The target was bacterial 5-hydroxyisourate hydrolase.

Target sequence: MISTHILDTTKGVAAKGVAVTLEKQEGASWTKIGSDKTNADGRIVFDCPKVAGVYRLTFMVEDYFKGEEHFFMNTPIIFNIKNTERKYHVPMLLNPYGYSTYRGT

Starting antibody Fv, numbered sequentially along each chain: VH: EVQLVQSGAEVKKPGASVKVSCKASGYDDDINLIHWVRQAPGQGLEWIGYIILQAGITTYRRKFQGRVTMTADTSTSTVYMELSSLRSEDTAVYYCARLNFTLESLAYWGQGTLVTVSS VL: DVQVTQSPSSLSASVGDRVTITCRSSQSATDSNGYTYLSWYLHKPGKAPQLLIYEGSNRASGVPDRFSGSGSGTDFTLTISSLQPEDFATYYCQQLYKGIITFGQGTKVEIK

Backbone model:
């Protein structure tokens, strides 16, 4: 299980309606696992296979910032899963000109 | 059950600093936005700023810029608000409050900490 | 800077009365996605503030149905349909705008 939570650090609120895709690397290509939009709480939970490997979350932040000055179109985050018996939470702190992400504990 | 427990009352002289703590019970590994709000005697509620516990990112109301510093200790789920160059006008009850992202409102409040600045 | 003004500053009322408090902001409380960032709080001396209303009109969990919020844009109203003894307190509206929280000056509801 892989989840994310997005905070808009300029507005001090959850970033709602942000499209995010989850993919798993399969050889030289990426296989789509799921796609969703952040809910009213700014969250997505992806139901994914318990399979070790390289995963990519892509945050489609352009549409979220429509009508505002911003720098990023989308933001792919690539990470490795070795322990399939735990949950992985990957929050994002987002503003128009930057972002931070980390693995939750 | 979310609880915020603040440090005890303080008496300070003008020009000193005070550091108030706010410990969150029920800490999670998600994003926590902790606000600070004060109320001076006979006055309304006044927002000071917030800190993002996990990242240490802060936003302060302009009138407190340069006098307030907020910090976080994720290992104890505790945030701190330090106010320097104290004046008698800083005498107030200081509250920490956690933002509920679904409500986008301050749903959980600490019990308050009285800070008295007197000569 | 956002300015948030409540009216009246104080009022006297009896148990059972209908009470109406208004809140006016210099900036719309609605963002570009249609969300309203206006809340109401109850505050009694010696206690922490208590959230009553969020998003302009929604009651927080455990808040009695005699409390209602209404309004949009820059103008909002808190109504207490039948005042109870525990409702004598100071009430605050609060706006969140671009990461900044601004409280109204408060409305003290006193026993007549």
């Amino acid at each position: 299980m892989i989840s994310t939570h997005i905070l808009d650090t300029t507005k001090g609120v959850a970033a709602k309606g942000v499209a995010v895709t989850l993919e798993k690397q399969e050889g030289a290509s990426w296989t789509k696992i799921g796609s969703d939009k952040t809910n009213a709480d700014g969250r997505i939970v992806f139901d994914c296979p318990k399979v070790a490997g390289v995963y990519r979350l892509t945050f489609m932040v352009e549409d979220y910032f429509k009508g505002e000055e911003h720098f990023f179109m989308n933001t792919p985050i690539i990470f490795n899963i070795k322990n399939t018996e735990r949950k992985y939470h990957v929050p994002m702190l987002l503003n128009p000109y930057g972002y931070s992400t980390y693995r939750g504990t | 059950e979310v609880q915020l427990v603040q440090s005890g009352a303080e008496v300070k002289k003008p020009g000193a600093s005070v550091k108030v703590s706010c410990k969150a019970s029920g800490y999670d590994d998600d994003i926590n936005l902790i606000h600070w709000v004060r109320q001076a005697p006979g006055q309304g509620l006044e927002w000071i700023g917030y800190i993002i516990l996990q990242a240490g990112i802060t936003t302060y109301r302009r009138k407190f810029q340069g006098r307030v510093t907020m910090t976080a200790d994720t290992s104890t789920s505790t945030v701190y608000m330090e106010l320097s160059s104290l004046r008698s006008e800083d005498t107030a009850v200081y509250y920490c409050a956690r933002l509920n992202f679904t409500l986008e409102s301050l749903a959980y409040w600490g019990q308050g900490t009285l800070v008295t600045v007197s000569s | 800077d956002v300015q948030v003004t409540q009216s009246p500053s104080s009022l006297s009322a009896s148990v059972g009365d209908r009470v109406t408090i208004t809140c006016r902001s210099s900036q719309s409380a609605t963002d570009s996605n249609g969300y309203t960032y206006l809340s109401w709080y109850l505050h009694k001396p010696g206690k922490a503030p208590q959230l009553l209303i969020y998003e302009g009109s929604n009651r927080a969990s455990g808040v009695p149905d005699r409390f209602s919020g209404s309004g949009s844009g820059t103008d909002f109203t808190l109504t207490i349909s039948s005042l109870q003894p525990e409702d004598f307190a100071t009430y605050y509206c609060q706006q969140l705008y671009k990461g900044i929280i601004t409280f109204g000056q408060g409305t003290k509801v006193e026993i007549k």

No experiment stands behind these structures or binding outcomes; all are computed predictions.

As a result of light Y35D and light L96R, predicted affinity fell below that of the starting template. Light Y35 had rested against target K16, while light L96 grazed target K11, G12 and V13. The variant could not be placed reliably, so its contacts were unknown. An arginine may have been unwelcome beside a lysine and a nonpolar valine, but the two mutations were not separated.

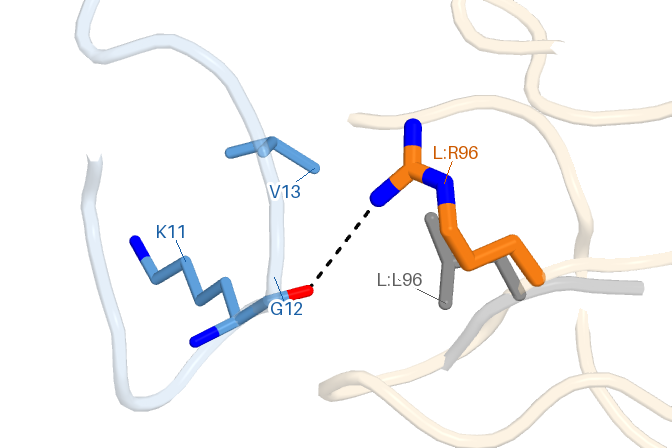
Light L96R near target K11, G12 and V13, with the old side chain gray, the new one orange and target residues blue. The close-ups each come from a single predicted structure, whose polar contacts are dashed; the text follows the consensus of the predictions, so the two can differ.

I'd call heavy L33A, I52L and T58K a predicted loser for binding. Heavy L33 and I52 had both packed against target L7, whereas heavy T58 had no steady partner. No dependable pose emerged. Shortening one aliphatic side chain and moving the branch of another plausibly loosened the hydrophobic fit around target L7.

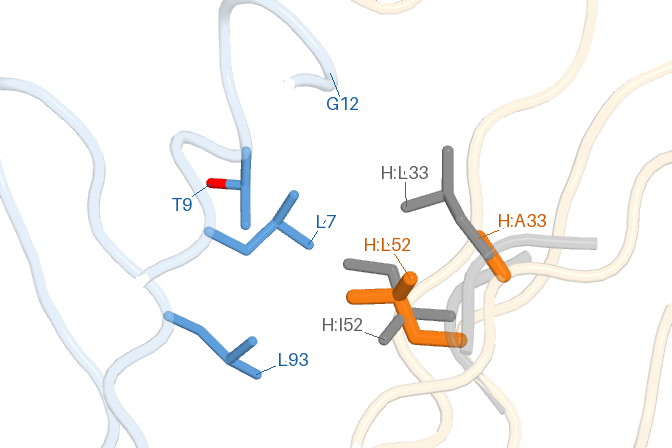
Heavy I52L and L33A with target L7, T9, G12 and L93.

The heavy D30E variant's modeled affinity probably sank below the template's. In CDR-H1, the aspartate had hydrogen-bonded to target H5 and H89, packed against both, and formed a salt bridge with target R43. Glutamate kept the charge, yet the complex became uncertain. The likely inference was that this polar cluster needed a carboxylate at a particular distance, and one extra methylene displaced it.

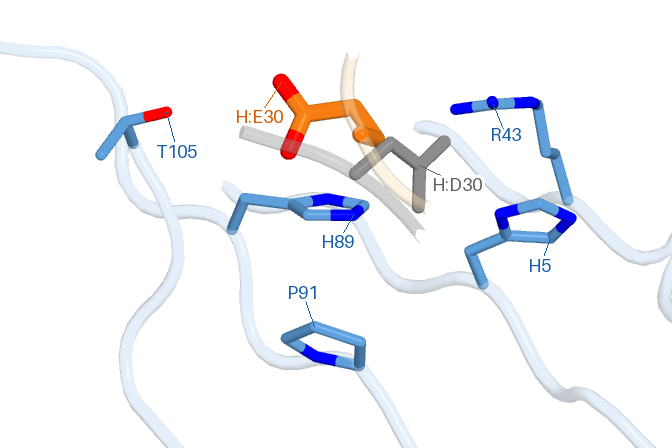
Heavy D30E beside target H5, R43 and H89.

Modeled next were heavy D30R and E104D with light S32H and G99I, and they appeared to impair binding. In the template, heavy D30 and E104 paired with target R43 and K16, light G99 made backbone hydrogen bonds to target T10 and K11, and light S32 had no lasting contact. Without a trustworthy pose, charge reversal beside an arginine, a shorter acid and crowding at the glycine all remained possible causes.

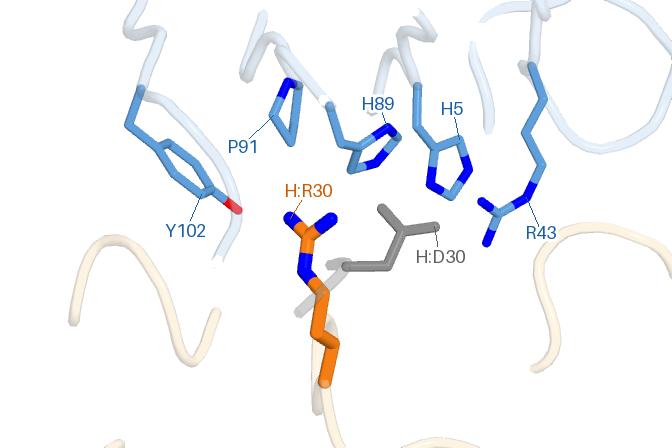
Heavy D30R, laid onto the template's pose, near target H5, R43 and H89.

Taken alone, light Y35N was predicted to bind more tightly, and this variant became the template. The CDR-L1 tyrosine had leaned on target K16, but the asparagine held no steady contact. Elsewhere, heavy I52 gained packing with target L93 and heavy F101 lost it with target V13. A smaller side chain may have let the Fv settle differently, though the local contacts did not explain the gain.

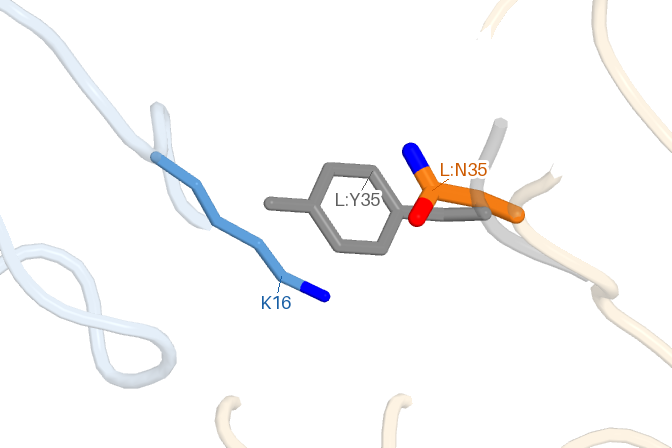
Light Y35N next to target K16.

Introducing heavy E104P and light I100T greatly decreased predicted affinity. Heavy E104 in CDR-H3 had packed against target V13 and made the salt bridge to target K16, while light I100 had no regular partner. The variant's placement was unresolved. Proline removes the charge and restricts the backbone, which made it the likelier culprit, although it was not tested alone.

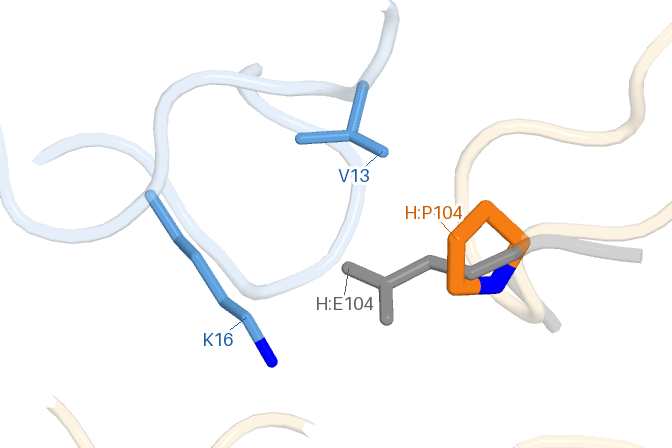
Heavy E104P with target V13 and K16.

As a result of heavy D29F, I57L and T102I with light L96Y, much of the computed affinity was lost. Heavy D29 had lain against target H89, G104 and T105, and heavy T102 had hydrogen-bonded to target D41 through both backbone and side chain. Heavy I57 and light L96 had only brushed the target. No reliable new contacts were available, but isoleucine lacks threonine's hydroxyl, and the two added rings may have been hard to accommodate.

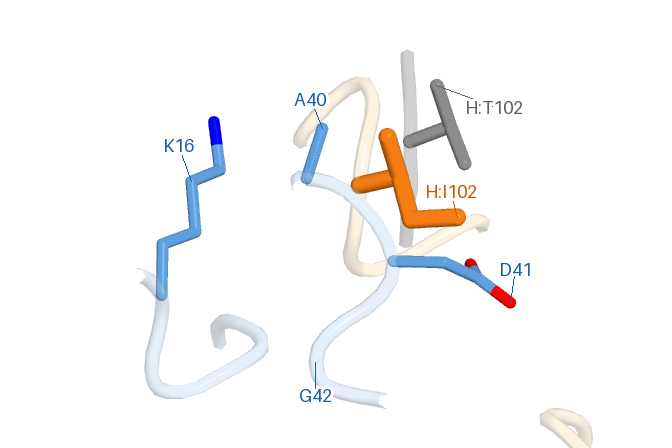
Heavy T102I, laid onto the template's pose, near target A40, D41 and G42.

I'd call heavy D29G with L33D a loser by a wide predicted margin. Heavy D29 had touched target H89 and the target's C-terminus, and heavy L33 had covered target L7 and G12. The variant found no convincing arrangement. Burying an acid against leucine is usually costly, and glycine may also have made CDR-H1 too flexible.

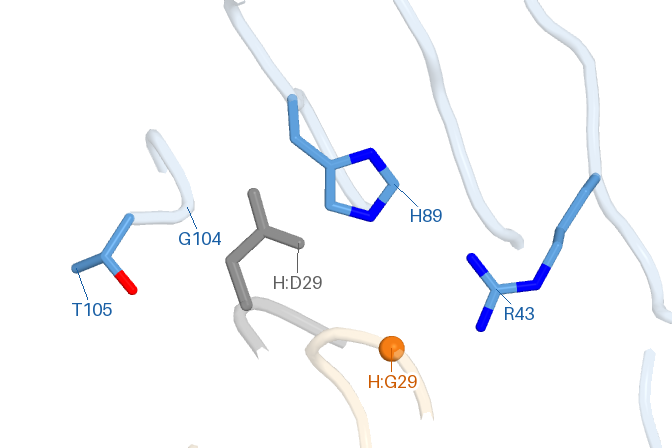
Heavy D29G, laid onto the template's pose, near target H89, G104 and T105.

With heavy Y50P, I57Y and L99F, modeled affinity probably rose above the template's, and all three mutations were carried forward. The old residues had only skimmed target T9, L93 and G12, respectively. Now heavy Y57 packed against target T9 and heavy F99 against target V13, while heavy P50 made no steady contact. The rings seemed to fill space that the aliphatic side chains had left open, though no single mutation could be credited.

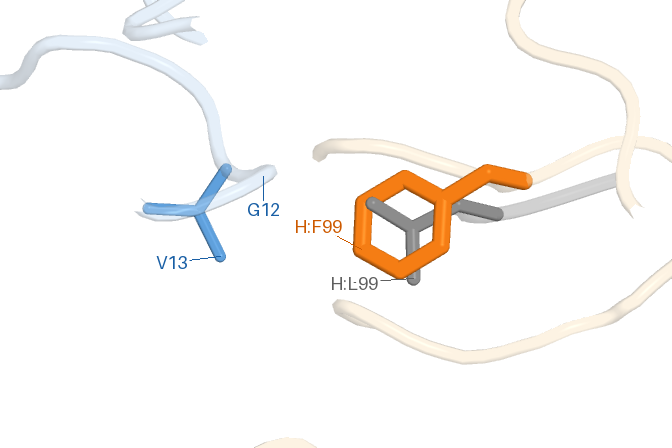
Heavy L99F beside target G12 and V13.

The next model combined heavy L33Y, F99H and E104T with light G99I, and binding appeared severely impaired. Heavy L33 had lightly touched target G12, heavy F99 had covered target V13, heavy E104 had paired with target K16, and light G99 had bonded to the backbone of target K11. The new pose was too uncertain to read. A more polar ring, a missing charge and added bulk could each have contributed.

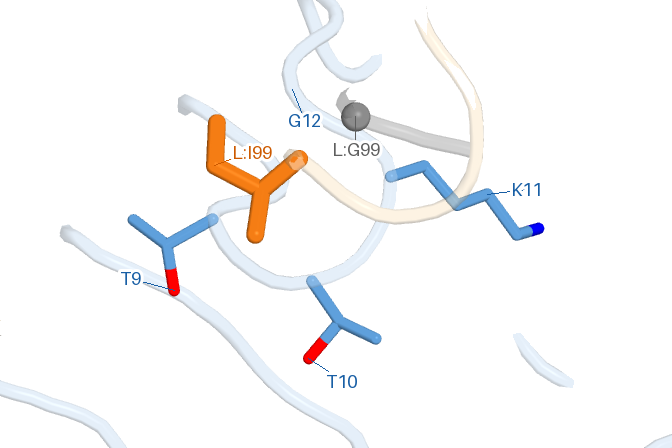
Light G99I alongside target T9, T10, K11 and G12.

Taken together, light N35D, L96I and K98R were predicted to bind about as tightly as the template, which was retained. Light D35 turned a glancing contact with target K16 into a salt bridge, and light I96 packed against target V13, which leucine had only grazed. Light R98 stayed at the fringe of target T10 and K11, as lysine had. The added contacts brought no net gain, perhaps because the cost of desolvating charges offset them.

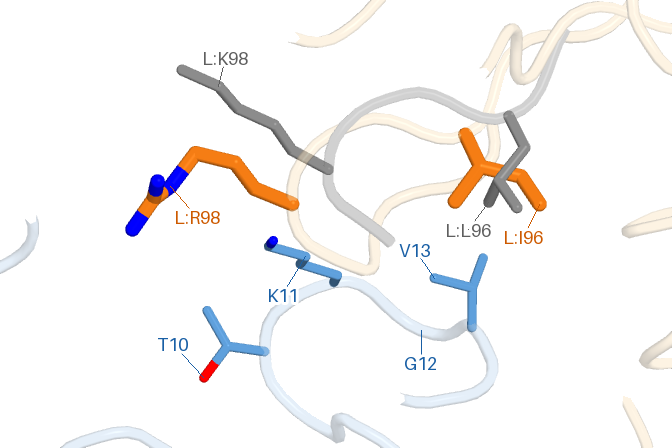
Light L96I and K98R with target T10, K11, G12 and V13.

Introducing heavy Y57I, F101Y and E104G with light L96I sharply decreased expected affinity. Heavy Y57 had packed against target T9, heavy F101 had nestled among target H5, L7 and A14, and heavy E104 had held target K16. No credible pose remained. Since light L96I had just been tolerated, suspicion fell on the heavy mutations, which removed a ring, added a hydroxyl at a largely nonpolar contact and deleted an acid.

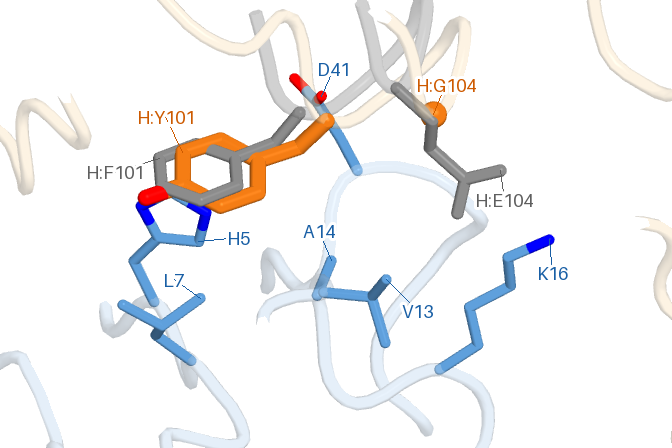
Heavy F101Y and E104G near target H5, L7, A14 and K16.

As a result of heavy D29N and L33D, predicted affinity dropped steeply. In this template heavy D29 lay against target G104 and T105, and heavy L33 just reached target G12. The variant's contacts could not be established. Both variants carrying heavy L33D had fared very badly, suggesting that charge was unwelcome there, but both had also lost heavy D29.

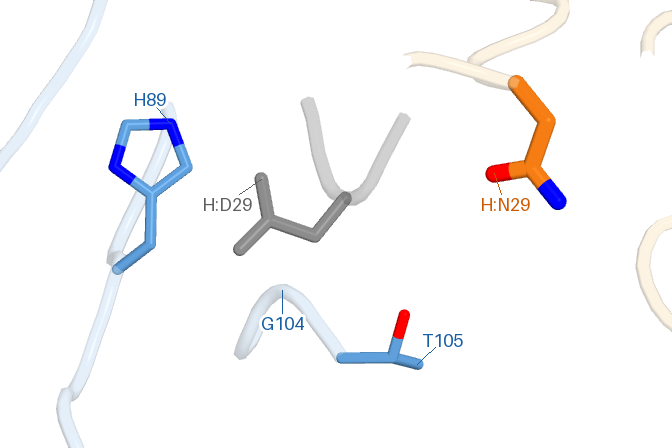
Heavy D29N, laid onto the template's pose, near target H89, G104 and T105.

I'd call heavy F101R a major loser for predicted binding. The phenyl ring had spanned target H5, L7 and A14, and with arginine the Fv had no well-defined position. This single mutation showed how much depended on that CDR-H3 residue, probably because a flexible, charged side chain could not replace a flat hydrophobic face.

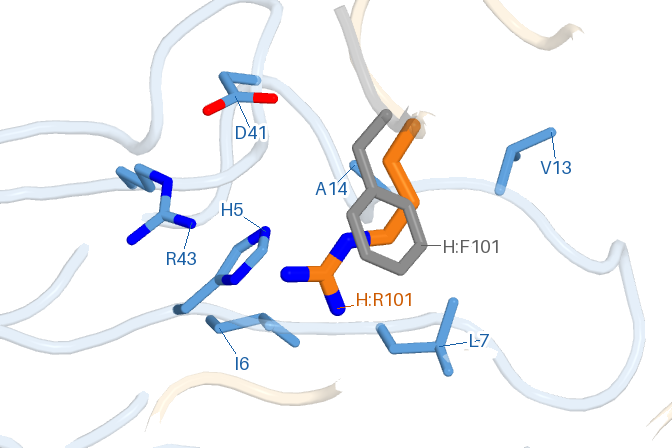
Heavy F101R, laid onto the template's pose, among target H5, L7, A14 and R43.

The computed affinity of the heavy Y57D and F101V variant probably sank far below the template's. It gave up the ring on target T9 and the ring on target H5, L7 and A14, and yielded no firm pose. Valine is nonpolar but may have been too short to cover its patch, although the new aspartate could have shared the blame.

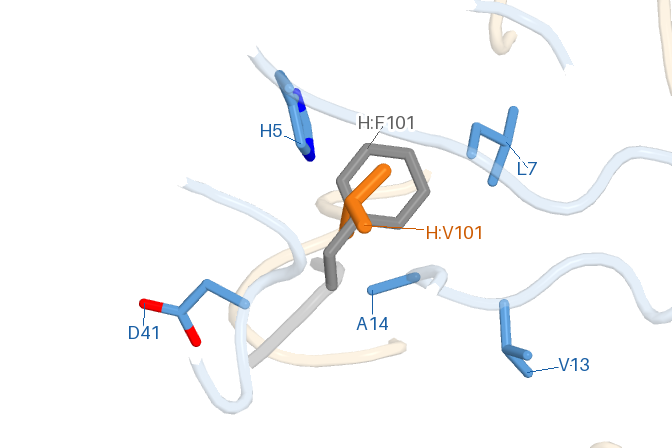
Heavy F101V with target H5, L7 and A14.

Modeled in this case were heavy Y57Q and light L96I, which appeared to enhance binding and entered the template. Heavy Q57 traded packing against target T9 for faint contacts with target T9 and L93, while light I96 went from leucine's slight touch to packing against target V13. Light N35 gained a hydrogen bond to target K16, and heavy T102 exchanged its backbone bond to target D41 for packing. Better cover of target V13 may have helped, but light L96I had also appeared in neutral and losing variants.

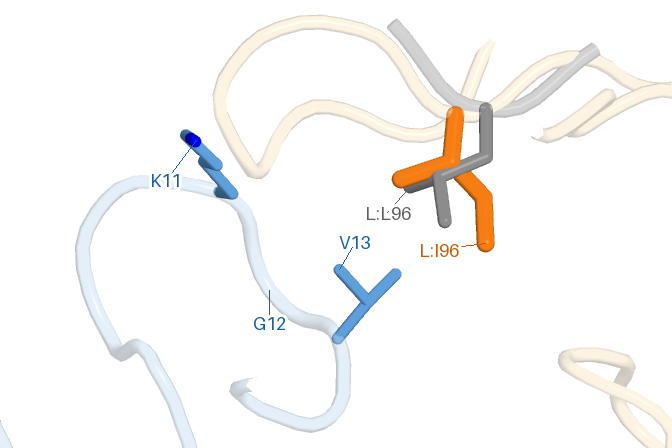
Light L96I beside target K11, G12 and V13.

Taken as a pair, heavy I52L and light K98Y were predicted to bind far less tightly than the template. Heavy L52 still contacted target L7 and L93, and light Y98 packed against target K11, which lysine had scarcely reached. However, heavy L33 lost its packing with target L7. These small shifts did not account for so large a drop, though heavy I52L had now appeared in two losing variants.

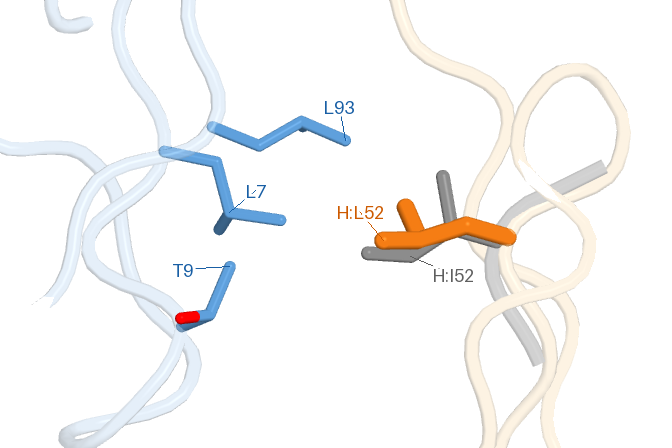
Heavy I52L near target L7, T9 and L93.

Introducing heavy I52V, Q57Y and T102S with light K98E increased predicted affinity, and all four mutations were kept. Heavy V52 released target L7 but stayed on target L93, heavy Y57 firmed up glutamine's faint contacts with target T9 and L93, and heavy A55 newly met target Y102. Heavy S102 lost threonine's packing but preserved the hydrogen bond to target D41. Light E98 remained marginal to target T10 and K11, where a negative charge may have suited the lysine. The smaller valine possibly made room for the tyrosine, but the effects were not isolated.

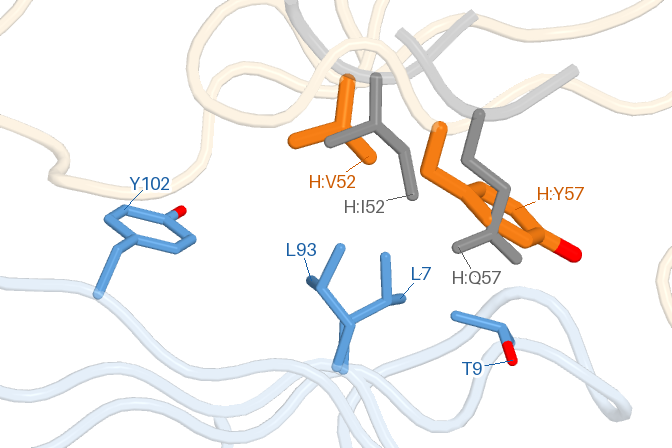
Heavy I52V and Q57Y with target L7, T9, L93 and Y102.

That variant was the best overall: VH: EVQLVQSGAEVKKPGASVKVSCKASGYDDDINLIHWVRQAPGQGLEWIGPIVLQAGYTTYRRKFQGRVTMTADTSTSTVYMELSSLRSEDTAVYYCARFNFSLESLAYWGQGTLVTVSS VL: DVQVTQSPSSLSASVGDRVTITCRSSQSATDSNGNTYLSWYLHKPGKAPQLLIYEGSNRASGVPDRFSGSGSGTDFTLTISSLQPEDFATYYCQQIYEGIITFGQGTKVEIK

It carried heavy Y50P, I52V, I57Y, L99F and T102S, and light Y35N, L96I and K98E. Its predicted binding was far better than the starting design's, with moderate confidence in the modeled interface.

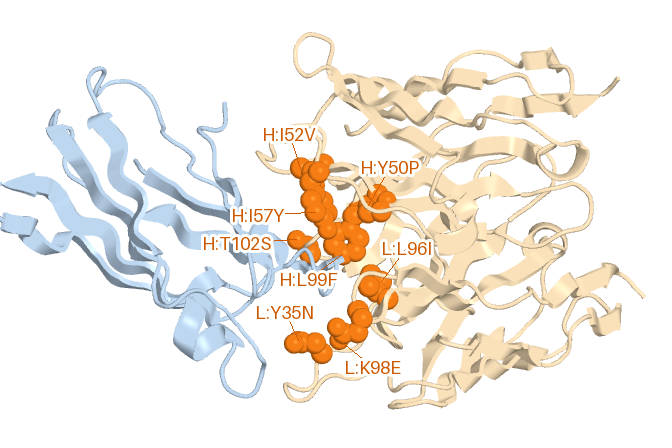
The whole final complex, with the target pale blue, the binder pale orange and side chains that differ from the start as orange spheres.

Overall, the predictions favored a hydrophobic center laid over the target's strands. Heavy F101 covered target H5, L7 and A14, the unmutated heavy I31 covered target H5, L7, P91 and L93, and heavy L33 added to the packing at target L7. Heavy F99, light Y37 and light I96 surrounded target V13. Near target L93, the better variants had a beta-branched residue at heavy 52, and both tyrosine and glutamine at heavy 57 appeared in gains.

Around that center they favored well-matched polar partners: aspartate at heavy 30 for target H5 and R43, a small hydroxyl side chain at heavy 102 for target D41, glutamate at heavy 104 and asparagine at light 35 for target K16, and glycine at light 99 against the backbone of target T10 and K11. The clearest things to avoid were lengthening heavy D30 and putting arginine in place of heavy F101. On the weaker evidence of combined mutations, the predictions also disfavored leucine at heavy 52, arginine or tyrosine at light 96, and replacing heavy D29, heavy L33, heavy E104 or light G99.